User: The target is a serine/threonine protein kinase from an unclassified Streptomyces, possibly one domain of it.
Target sequence: MRLRRPASTAAAAVAIAAATALAASPAHAAEQWITFSYESPSGGWGYSTVTTGTSLKQLTCDQGTPDGLRTVSHLTMPNGNVHTLHASQGSGKCIDGSYSPMRGTYTLRVCLRNGAYGTDRHCDQNTFQY
Starting binder, a 67-residue minibinder and the first reference: VSNESIFEILVELMDVALKYAKSEEQIKKVAKLIKEVSRKLYNASPEEREKLIDELVEEIEKIIEEQ

Predicted starting complex, target first:
Amino acid sequence: MRLRRPASTAAAAVAIAAATALAASPAHAAEQWITFSYESPSGGWGYSTVTTGTSLKQLTCDQGTPDGLRTVSHLTMPNGNVHTLHASQGSGKCIDGSYSPMRGTYTLRVCLRNGAYGTDRHCDQNTFQY
Amino acid sequence: VSNESIFEILVELMDVALKYAKSEEQIKKVAKLIKEVSRKLYNASPEEREKLIDELVEEIEKIIEEQ
């Protein structure tokens, strides 16, 4: 990987973040989808991924400045079942689940929430086929 | 194992975008790019991954440095 000559502090930060990439070729058609939830340009945020393979893995992580919000992901399966994960153990902490894959349309939705029973906020989603 | 390293890079890029973006529109554009590239990176060869990451970095820099 080559670093580009940055034009500003933001460009330098982006270039530095990318410089650590090291990867081996994947074995087979594993795919990953990611969805983010964030509270404006500054503040807490989180993300969730779905990775395909022998099983379907849902990962949900809380990130960013601690603000009392947790990251909540909702994975809607093709049959309509919804798997909900709460990343509530602090910034940089994750939770996962694994499921039998099925063919069809999935929706991975990620939100921030104040407490387990709060309202979902700053939601975004990624809809994909498997 | 190494797939988790790709993922960490994407999270770092999002974190940088959140720190340096000037508007929600810029953040939305970066998040969309990362979502699209993430699927491609998982199946890519090492050479293709380097190219995709270089292109992603260049596009993010462009987005953040626009008004």
């Amino acid at each position: 990987m080559r670093l580009r000559r940055p034009a500003s502090t933001a460009a330098a930060a982006v270039a530095i973040a990318a410089a650590t990439a090291l990867a081996a070729s994947p074995a087979h058609a594993a795919e990953q989808w990611i969805t983010f939830s964030y509270e404006s340009p500054s503040g807490g945020w989180g993300y969730s991924t779905v990775t395909t393979g022998t099983s379907l893995k849902q990962l949900t992580c809380d990130q960013g400045t601690p603000d009392g919000l947790r990251t909540v992901s909702h994975l809607t399966m093709p049959n309509g079942n919804v798997h909900t994960l709460h990343a509530s153990q602090g910034s940089g902490k994750c939770i996962d689940g694994s499921y039998s894959p099925m063919r069809g349309t999935y929706t991975l939705r990620v939100c921030l929430r104040n407490g387990a029973y709060g309202t979902d906020r700053h939601c975004d989603q990624n809809t994909f086929q498997y | 194992v190494s797939n988790e390293s790709i993922f960490e890079i994407l999270v770092e890029l999002m974190d940088v975008a959140l720190k340096y973006a000037k508007s929600e529109e810029q953040i939305k554009k970066v998040a969309k790019l990362i979502k699209e590239v993430s699927r491609k990176l998982y199946n890519a060869s090492p050479e293709e991954r380097e190219k995709l990451i270089d292109e992603l970095v260049e596009e993010i820099e462009k987005i953040i440095e626009e008004q």
Structures and binding outcomes here are all computed, not measured, so experiments might disagree. In the first trial, is predicted binding to the target worse or better with Arg39→Gln?

Reply: Neither; it is predicted to be about unchanged, and the reference stays. Residue 39 is in the binder's second helix, where Arg39 lies against the target's Trp33. Gln39 keeps that contact. Since glutamine is uncharged, the positive charge probably contributes little here.

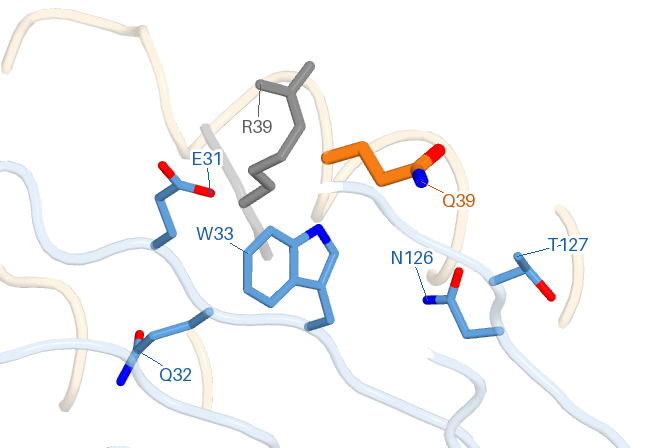
Arg39→Gln in close-up near target residues Glu31, Gln32 and Trp33, with the old side chain gray, the new one orange and the target blue. Dashes in these pictures mark polar contacts in a single prediction; some don't hold up in repeat predictions, and the text doesn't count them.

User: Next comes Val16→Ile, in the first helix. Does it make this binder a weaker predicted binder of the target?

Reply: No, predicted binding is about the same, and the reference is kept. Val16 sits against the target's Ala13 and Val14, and Ile16 touches the same two residues. Both side chains are greasy and differ by one carbon, so the extra bulk seems to add little.

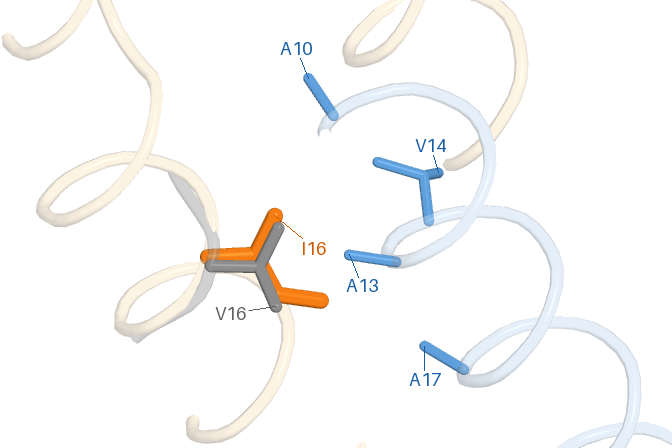
Val16→Ile in close-up near target residues Ala13 and Val14.

User: The next trial joins two substitutions, Tyr42→Arg/Glu61→Asp, in helices two and three. Which direction does the predicted affinity for the target move?

Reply: Downward, so the reference stands. In the reference, Tyr42 rests on the target's Glu31 and Gln32, while Glu61 touches Ala11 and Val14. The model cannot place the double variant reliably, so its new contacts are unknown. Losing the aromatic ring at 42 may hurt, but this trial cannot separate the two substitutions.

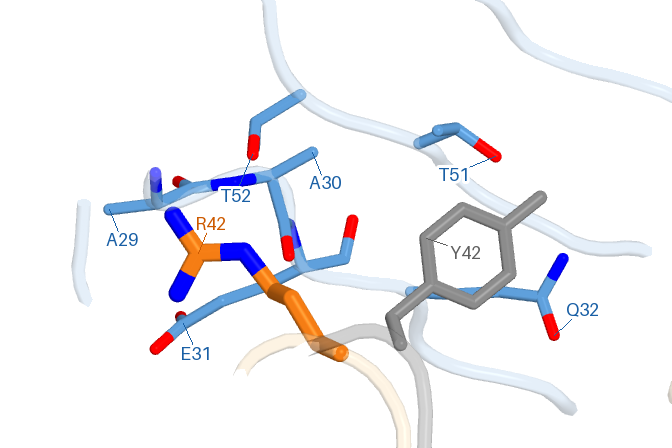
Tyr42→Arg in close-up near target residues Glu31 and Gln32, with the variant laid onto the earlier design's pose.

User: Is predicted binding worse or better with Ile9→Thr, in the first helix?

Reply: Neither; it is expected to hold about level, and the reference does not change. Ile9 touches the target's Ala21, whereas the smaller, more polar Thr9 only grazes Ala18. Nearby, binder residue Phe7 picks up the target's Trp33. Ile9's contact was small to begin with, which may be why its loss costs little.

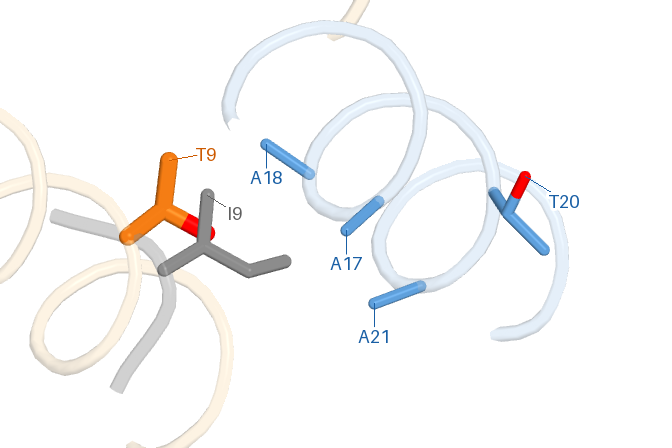
Ile9→Thr in close-up near target residues Ala18 and Ala21.

User: Back at position 39, the trial is Arg39→Pro. Does it make this a weaker predicted binder?

Reply: No, a much stronger one by prediction, and Pro39 is carried forward in the new reference. Like Arg39, Pro39 lies against the target's Trp33, and the binder's Lys35 now also touches Thr35. Proline often disturbs a helix, so a gain in the second helix is surprising. These contacts don't fully explain its size.

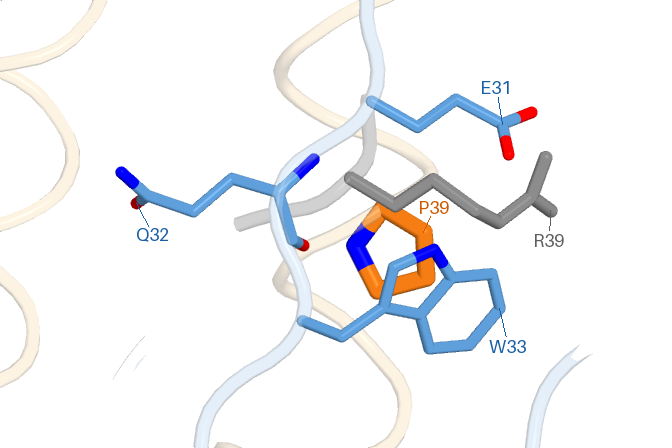
Arg39→Pro in close-up near target residues Glu31, Gln32 and Trp33.

User: With Pro39 in the reference, which direction does the predicted affinity move with Tyr20→Phe, in the first helix?

Reply: Nowhere of note; it stays about where it was, and so does the reference. Tyr20 touches the target's Ala10, while Phe20 reaches Thr9, Ala10 and Ala13. The substitution removes only a hydroxyl, which made no hydrogen bond to the target in the model, so its loss plausibly matters little.

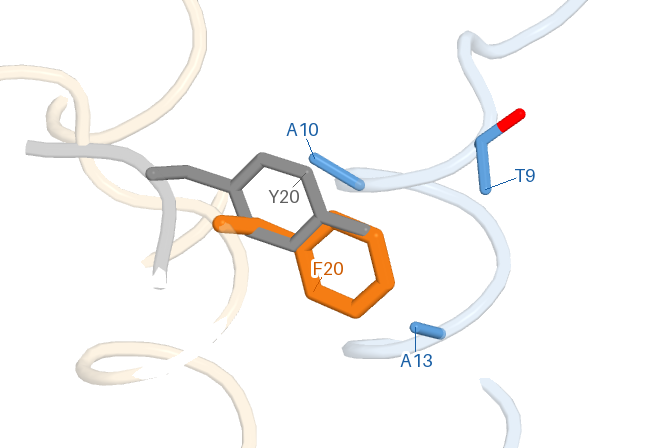
Tyr20→Phe in close-up near target residues Thr9, Ala10 and Ala13.

User: Now Phe7→Leu, near the start of the first helix. Is predicted binding worse or better?

Reply: Much better, according to the model, and Leu7 joins Pro39 in the reference. Phe7 covers the target's Gln32, Tyr47, Thr49 and Leu59. Leu7 keeps all but Leu59, and the binder's Lys35 gains Ile34. A smaller greasy side chain may suit this patch better than an aromatic ring, though the contact list alone would not foretell so large a gain.

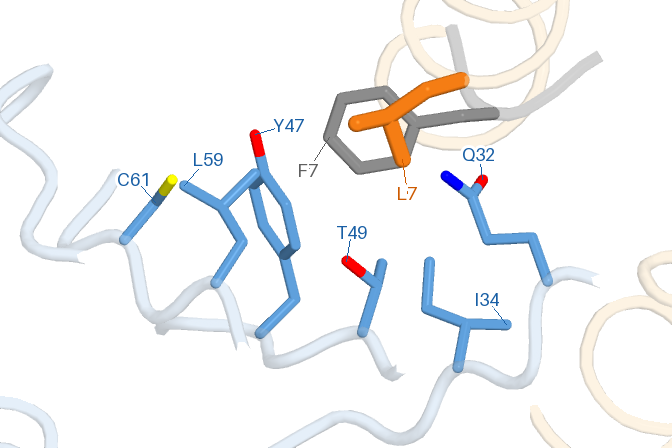
Phe7→Leu in close-up near target residues Gln32, Tyr47, Thr49 and Leu59.

User: The next trial is Met14→Lys/Lys22→Gln, the first in helix one and the second in a loop. Does the pair make this a weaker predicted binder?

Reply: Yes, weaker, so the reference remains. Met14 nestles among the target's Phe36, Tyr38 and Trp45. Lys14 loses Tyr38 but forms a salt bridge with Glu39. Residue 22 has no steady target contact before or after, so the harm more likely comes from putting a charge among aromatic rings, though the pair was not separated.

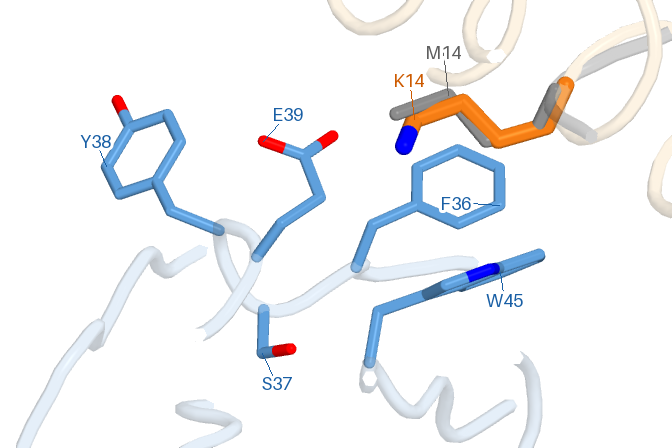
Met14→Lys in close-up near target residues Phe36, Tyr38, Glu39 and Trp45.

User: Then Lys28→Asp/Ser38→Ala, both in the second helix. Which direction does the predicted affinity move?

Reply: Neither up nor down to any real extent, and the reference is retained. Lys28 only grazes the target's Tyr38, while Asp28 hydrogen-bonds to it. Ser38's side chain hydrogen-bonds to the backbone of the target's Gln32, and Ala38 cannot, leaving slight contact with Gln32 and Ile34. The gained and lost hydrogen bonds may offset each other.

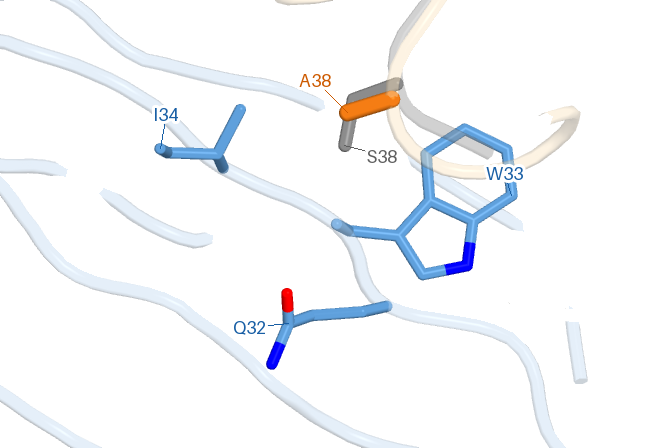
Ser38→Ala in close-up near target residues Gln32 and Ile34.

User: Is predicted binding worse or better with Asn43→Arg, at the end of the second helix?

Reply: Neither; the prediction is about level, and the reference holds. Asn43 hydrogen-bonds to the target's Glu31. Arg43 makes a salt bridge with it instead, a sensible match of opposite charges. The binder's Lys35 loses its contact with Ile34, which may offset some of that benefit.

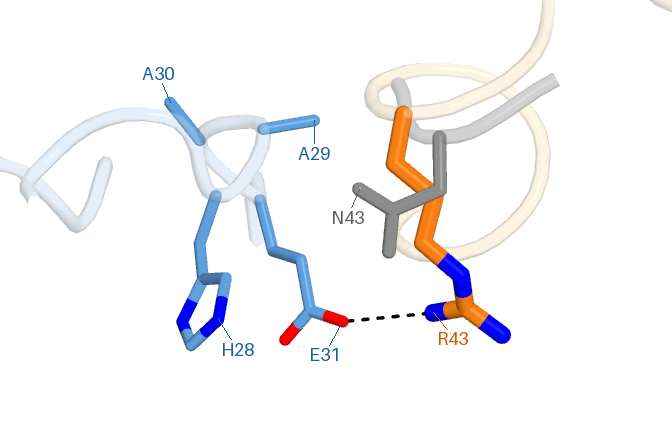
Asn43→Arg in close-up near target residue Glu31.

User: Position 14 returns with Met14→Phe. Does that make this a weaker predicted binder?

Reply: No, its predicted binding is about unchanged, and the reference stays put. Phe14 touches the same target residues as Met14: Phe36, Tyr38 and Trp45. The modelled pose shifts, and the binder's Glu24 and Lys35 each drop a contact. An uncharged, greasy side chain appears to be acceptable here, aromatic or not.

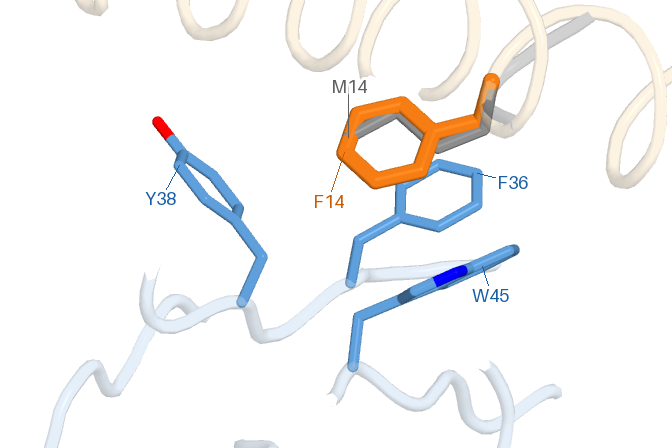
Met14→Phe in close-up near target residues Phe36, Tyr38 and Trp45, with the old binder laid onto the new pose.

User: Next is Ile34→Phe/Ile53→Val, in helices two and three. Which direction does the predicted affinity move?

Reply: Sharply downward, and the reference is unchanged. Both Ile34 and Phe34 touch the target's Phe36. Ile53 grazes Ala18, while Val53 reaches Leu22. The pose shifts, and Lys35 loses Ile34 and Thr35 of the target. The larger ring at 34 may fit poorly, but the two substitutions were not tested apart.

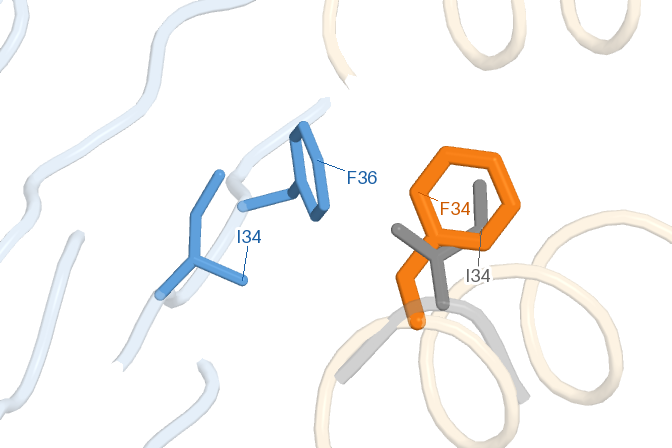
Ile34→Phe in close-up near target residues Ile34 and Phe36.

User: Now Ser38→Ala comes with Gln67→Asn, at the binder's tail. Is predicted binding worse or better?

Reply: Neither; the two designs are predicted to be about equal, so the reference stays. Ala38 gives up the hydrogen bond to the backbone of the target's Gln32 and rests on Ile34 instead. Residue 67 has no steady target contact either way. The Ser38 hydrogen bond therefore looks dispensable, perhaps because Ala38 still makes greasy contact.

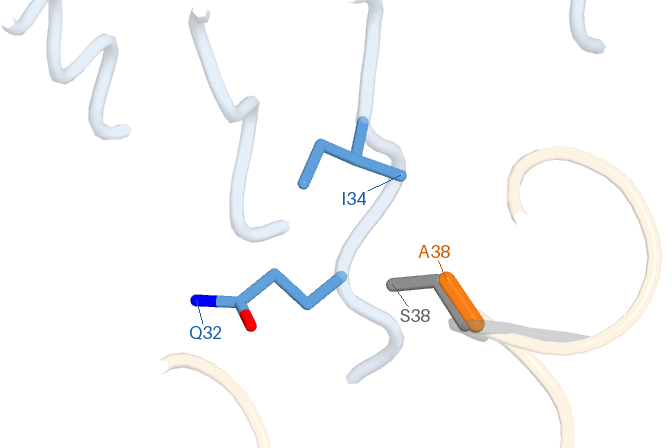
Ser38→Ala in close-up near target residues Gln32 and Ile34, with the old binder laid onto the new pose.

User: The next trial pairs Ser38→Ala/Asn43→Arg. Does this make a weaker predicted binder?

Reply: No, a stronger one by prediction, and both substitutions enter the reference. Ala38 again swaps its hydrogen bond for slight contact with the target's Gln32 and Ile34, while Arg43 replaces a hydrogen bond to Glu31 with a salt bridge. Asn43→Arg alone was about neutral, as was Ser38→Ala in two other pairs, so the gain seems to belong to the combination. The pose also shifts, and the contacts don't show why the two work better together.

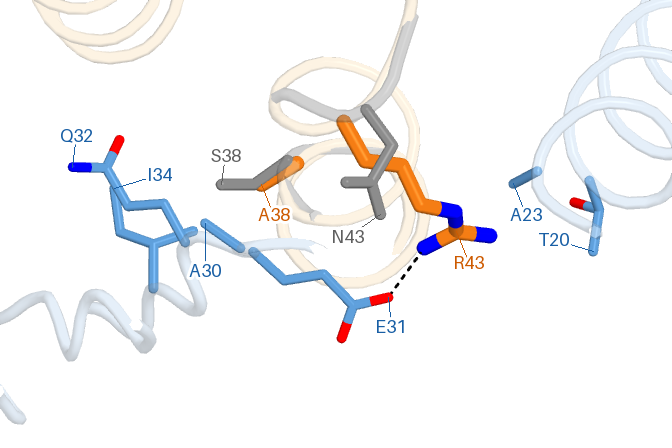
Ser38→Ala/Asn43→Arg in close-up near target residues Glu31, Gln32 and Ile34, with the old binder laid onto the new pose.

User: On this new reference, which direction does the predicted affinity move with Met14→Phe?

Reply: It stays roughly where it is, and the reference is kept. Phe14 holds on to the target's Phe36 and Trp45 but loses Tyr38, and Lys35 loses Phe36. As before, one greasy side chain seems able to stand in for another.

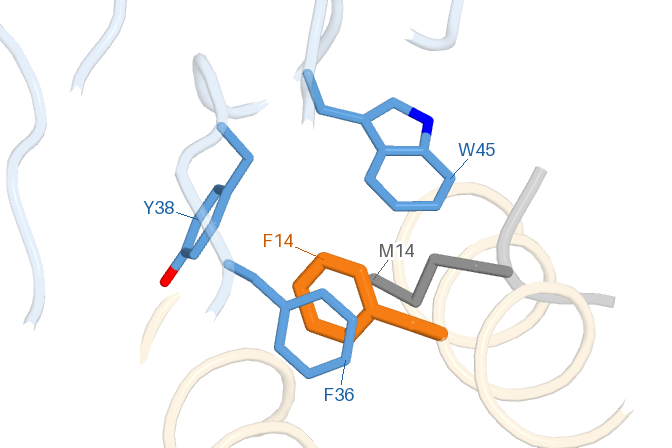
Met14→Phe in close-up near target residues Phe36, Tyr38 and Trp45.

User: Is predicted binding worse or better with Tyr42→Phe?

Reply: Much worse, in the model's estimate, so Tyr42 remains in the reference. Tyr42 touches the target's Ala30, Glu31, Gln32 and Thr51; Phe42 keeps only Gln32, and the pose shifts. The ring is still there, so the missing hydroxyl is probably what matters.

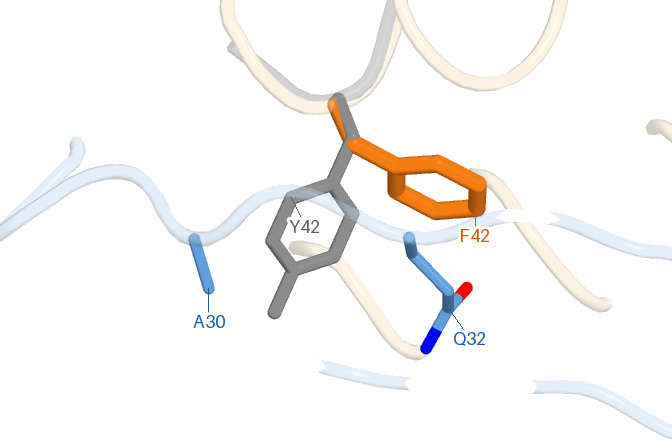
Tyr42→Phe in close-up near target residues Ala30 and Gln32, with the old binder laid onto the new pose.

User: And Lys28→Asp by itself: does it make this a weaker predicted binder?

Reply: No, predicted binding is about unchanged, and the reference stands. Lys28 only grazes the target's Tyr38, whereas Asp28 hydrogen-bonds to it and the binder's Ala31 gains contact with the same tyrosine. The pose shifts, and the new hydrogen bond seems to bring little net benefit.

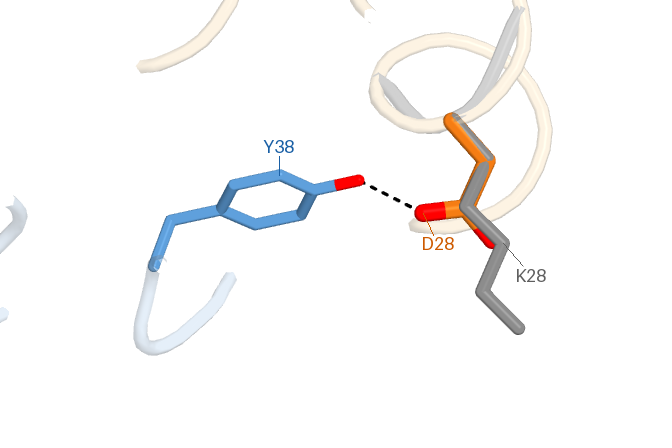
Lys28→Asp in close-up near target residue Tyr38, with the old binder laid onto the new pose.

User: Which design is best overall, and what does this target want from a binder?

Reply: The best is the reference carrying Phe7→Leu, Ser38→Ala, Arg39→Pro and Asn43→Arg, predicted to bind far better than the starting design.
Final sequence: VSNESILEILVELMDVALKYAKSEEQIKKVAKLIKEVAPKLYRASPEEREKLIDELVEEIEKIIEEQ

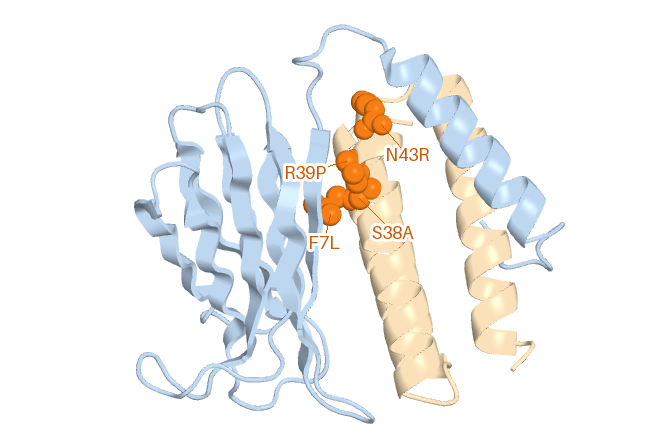
The whole final complex, with the target pale blue, the binder pale orange and the side chains that differ from the start shown as orange spheres.

The predictions favor a greasy face on the binder's first helix. Leu7, Val11, Met14 and Leu18 cover the target's Phe36, Tyr38, Trp45, Tyr47 and Thr49. Leucine is preferred to phenylalanine at 7. Position 14 accepts methionine or phenylalanine, while lysine there came with a loss in a paired trial.

On the second helix, Ile27 and Ile34 add greasy contacts with Tyr38 and Phe36, and Lys35 forms a salt bridge with the target's Asp124. Val11, Leu18, Ile27 and Lys35 were never varied, so their importance is inferred from contacts alone. Proline is strongly favored at 39, for reasons the contacts leave open. Position 42 wants tyrosine, hydroxyl included: phenylalanine is predicted to be much worse, and arginine did poorly alongside Glu61→Asp. Arg43 suits the target's acidic Glu31, but its benefit appeared only together with Ala38.

Changes to avoid are removing the Tyr42 hydroxyl and, more tentatively, placing a charge at 14 or a bulky ring at 34, since those two were tested only in pairs. Positions 9, 16, 20 and 28 tolerated the substitutions tried, so they look like less promising places to seek large gains.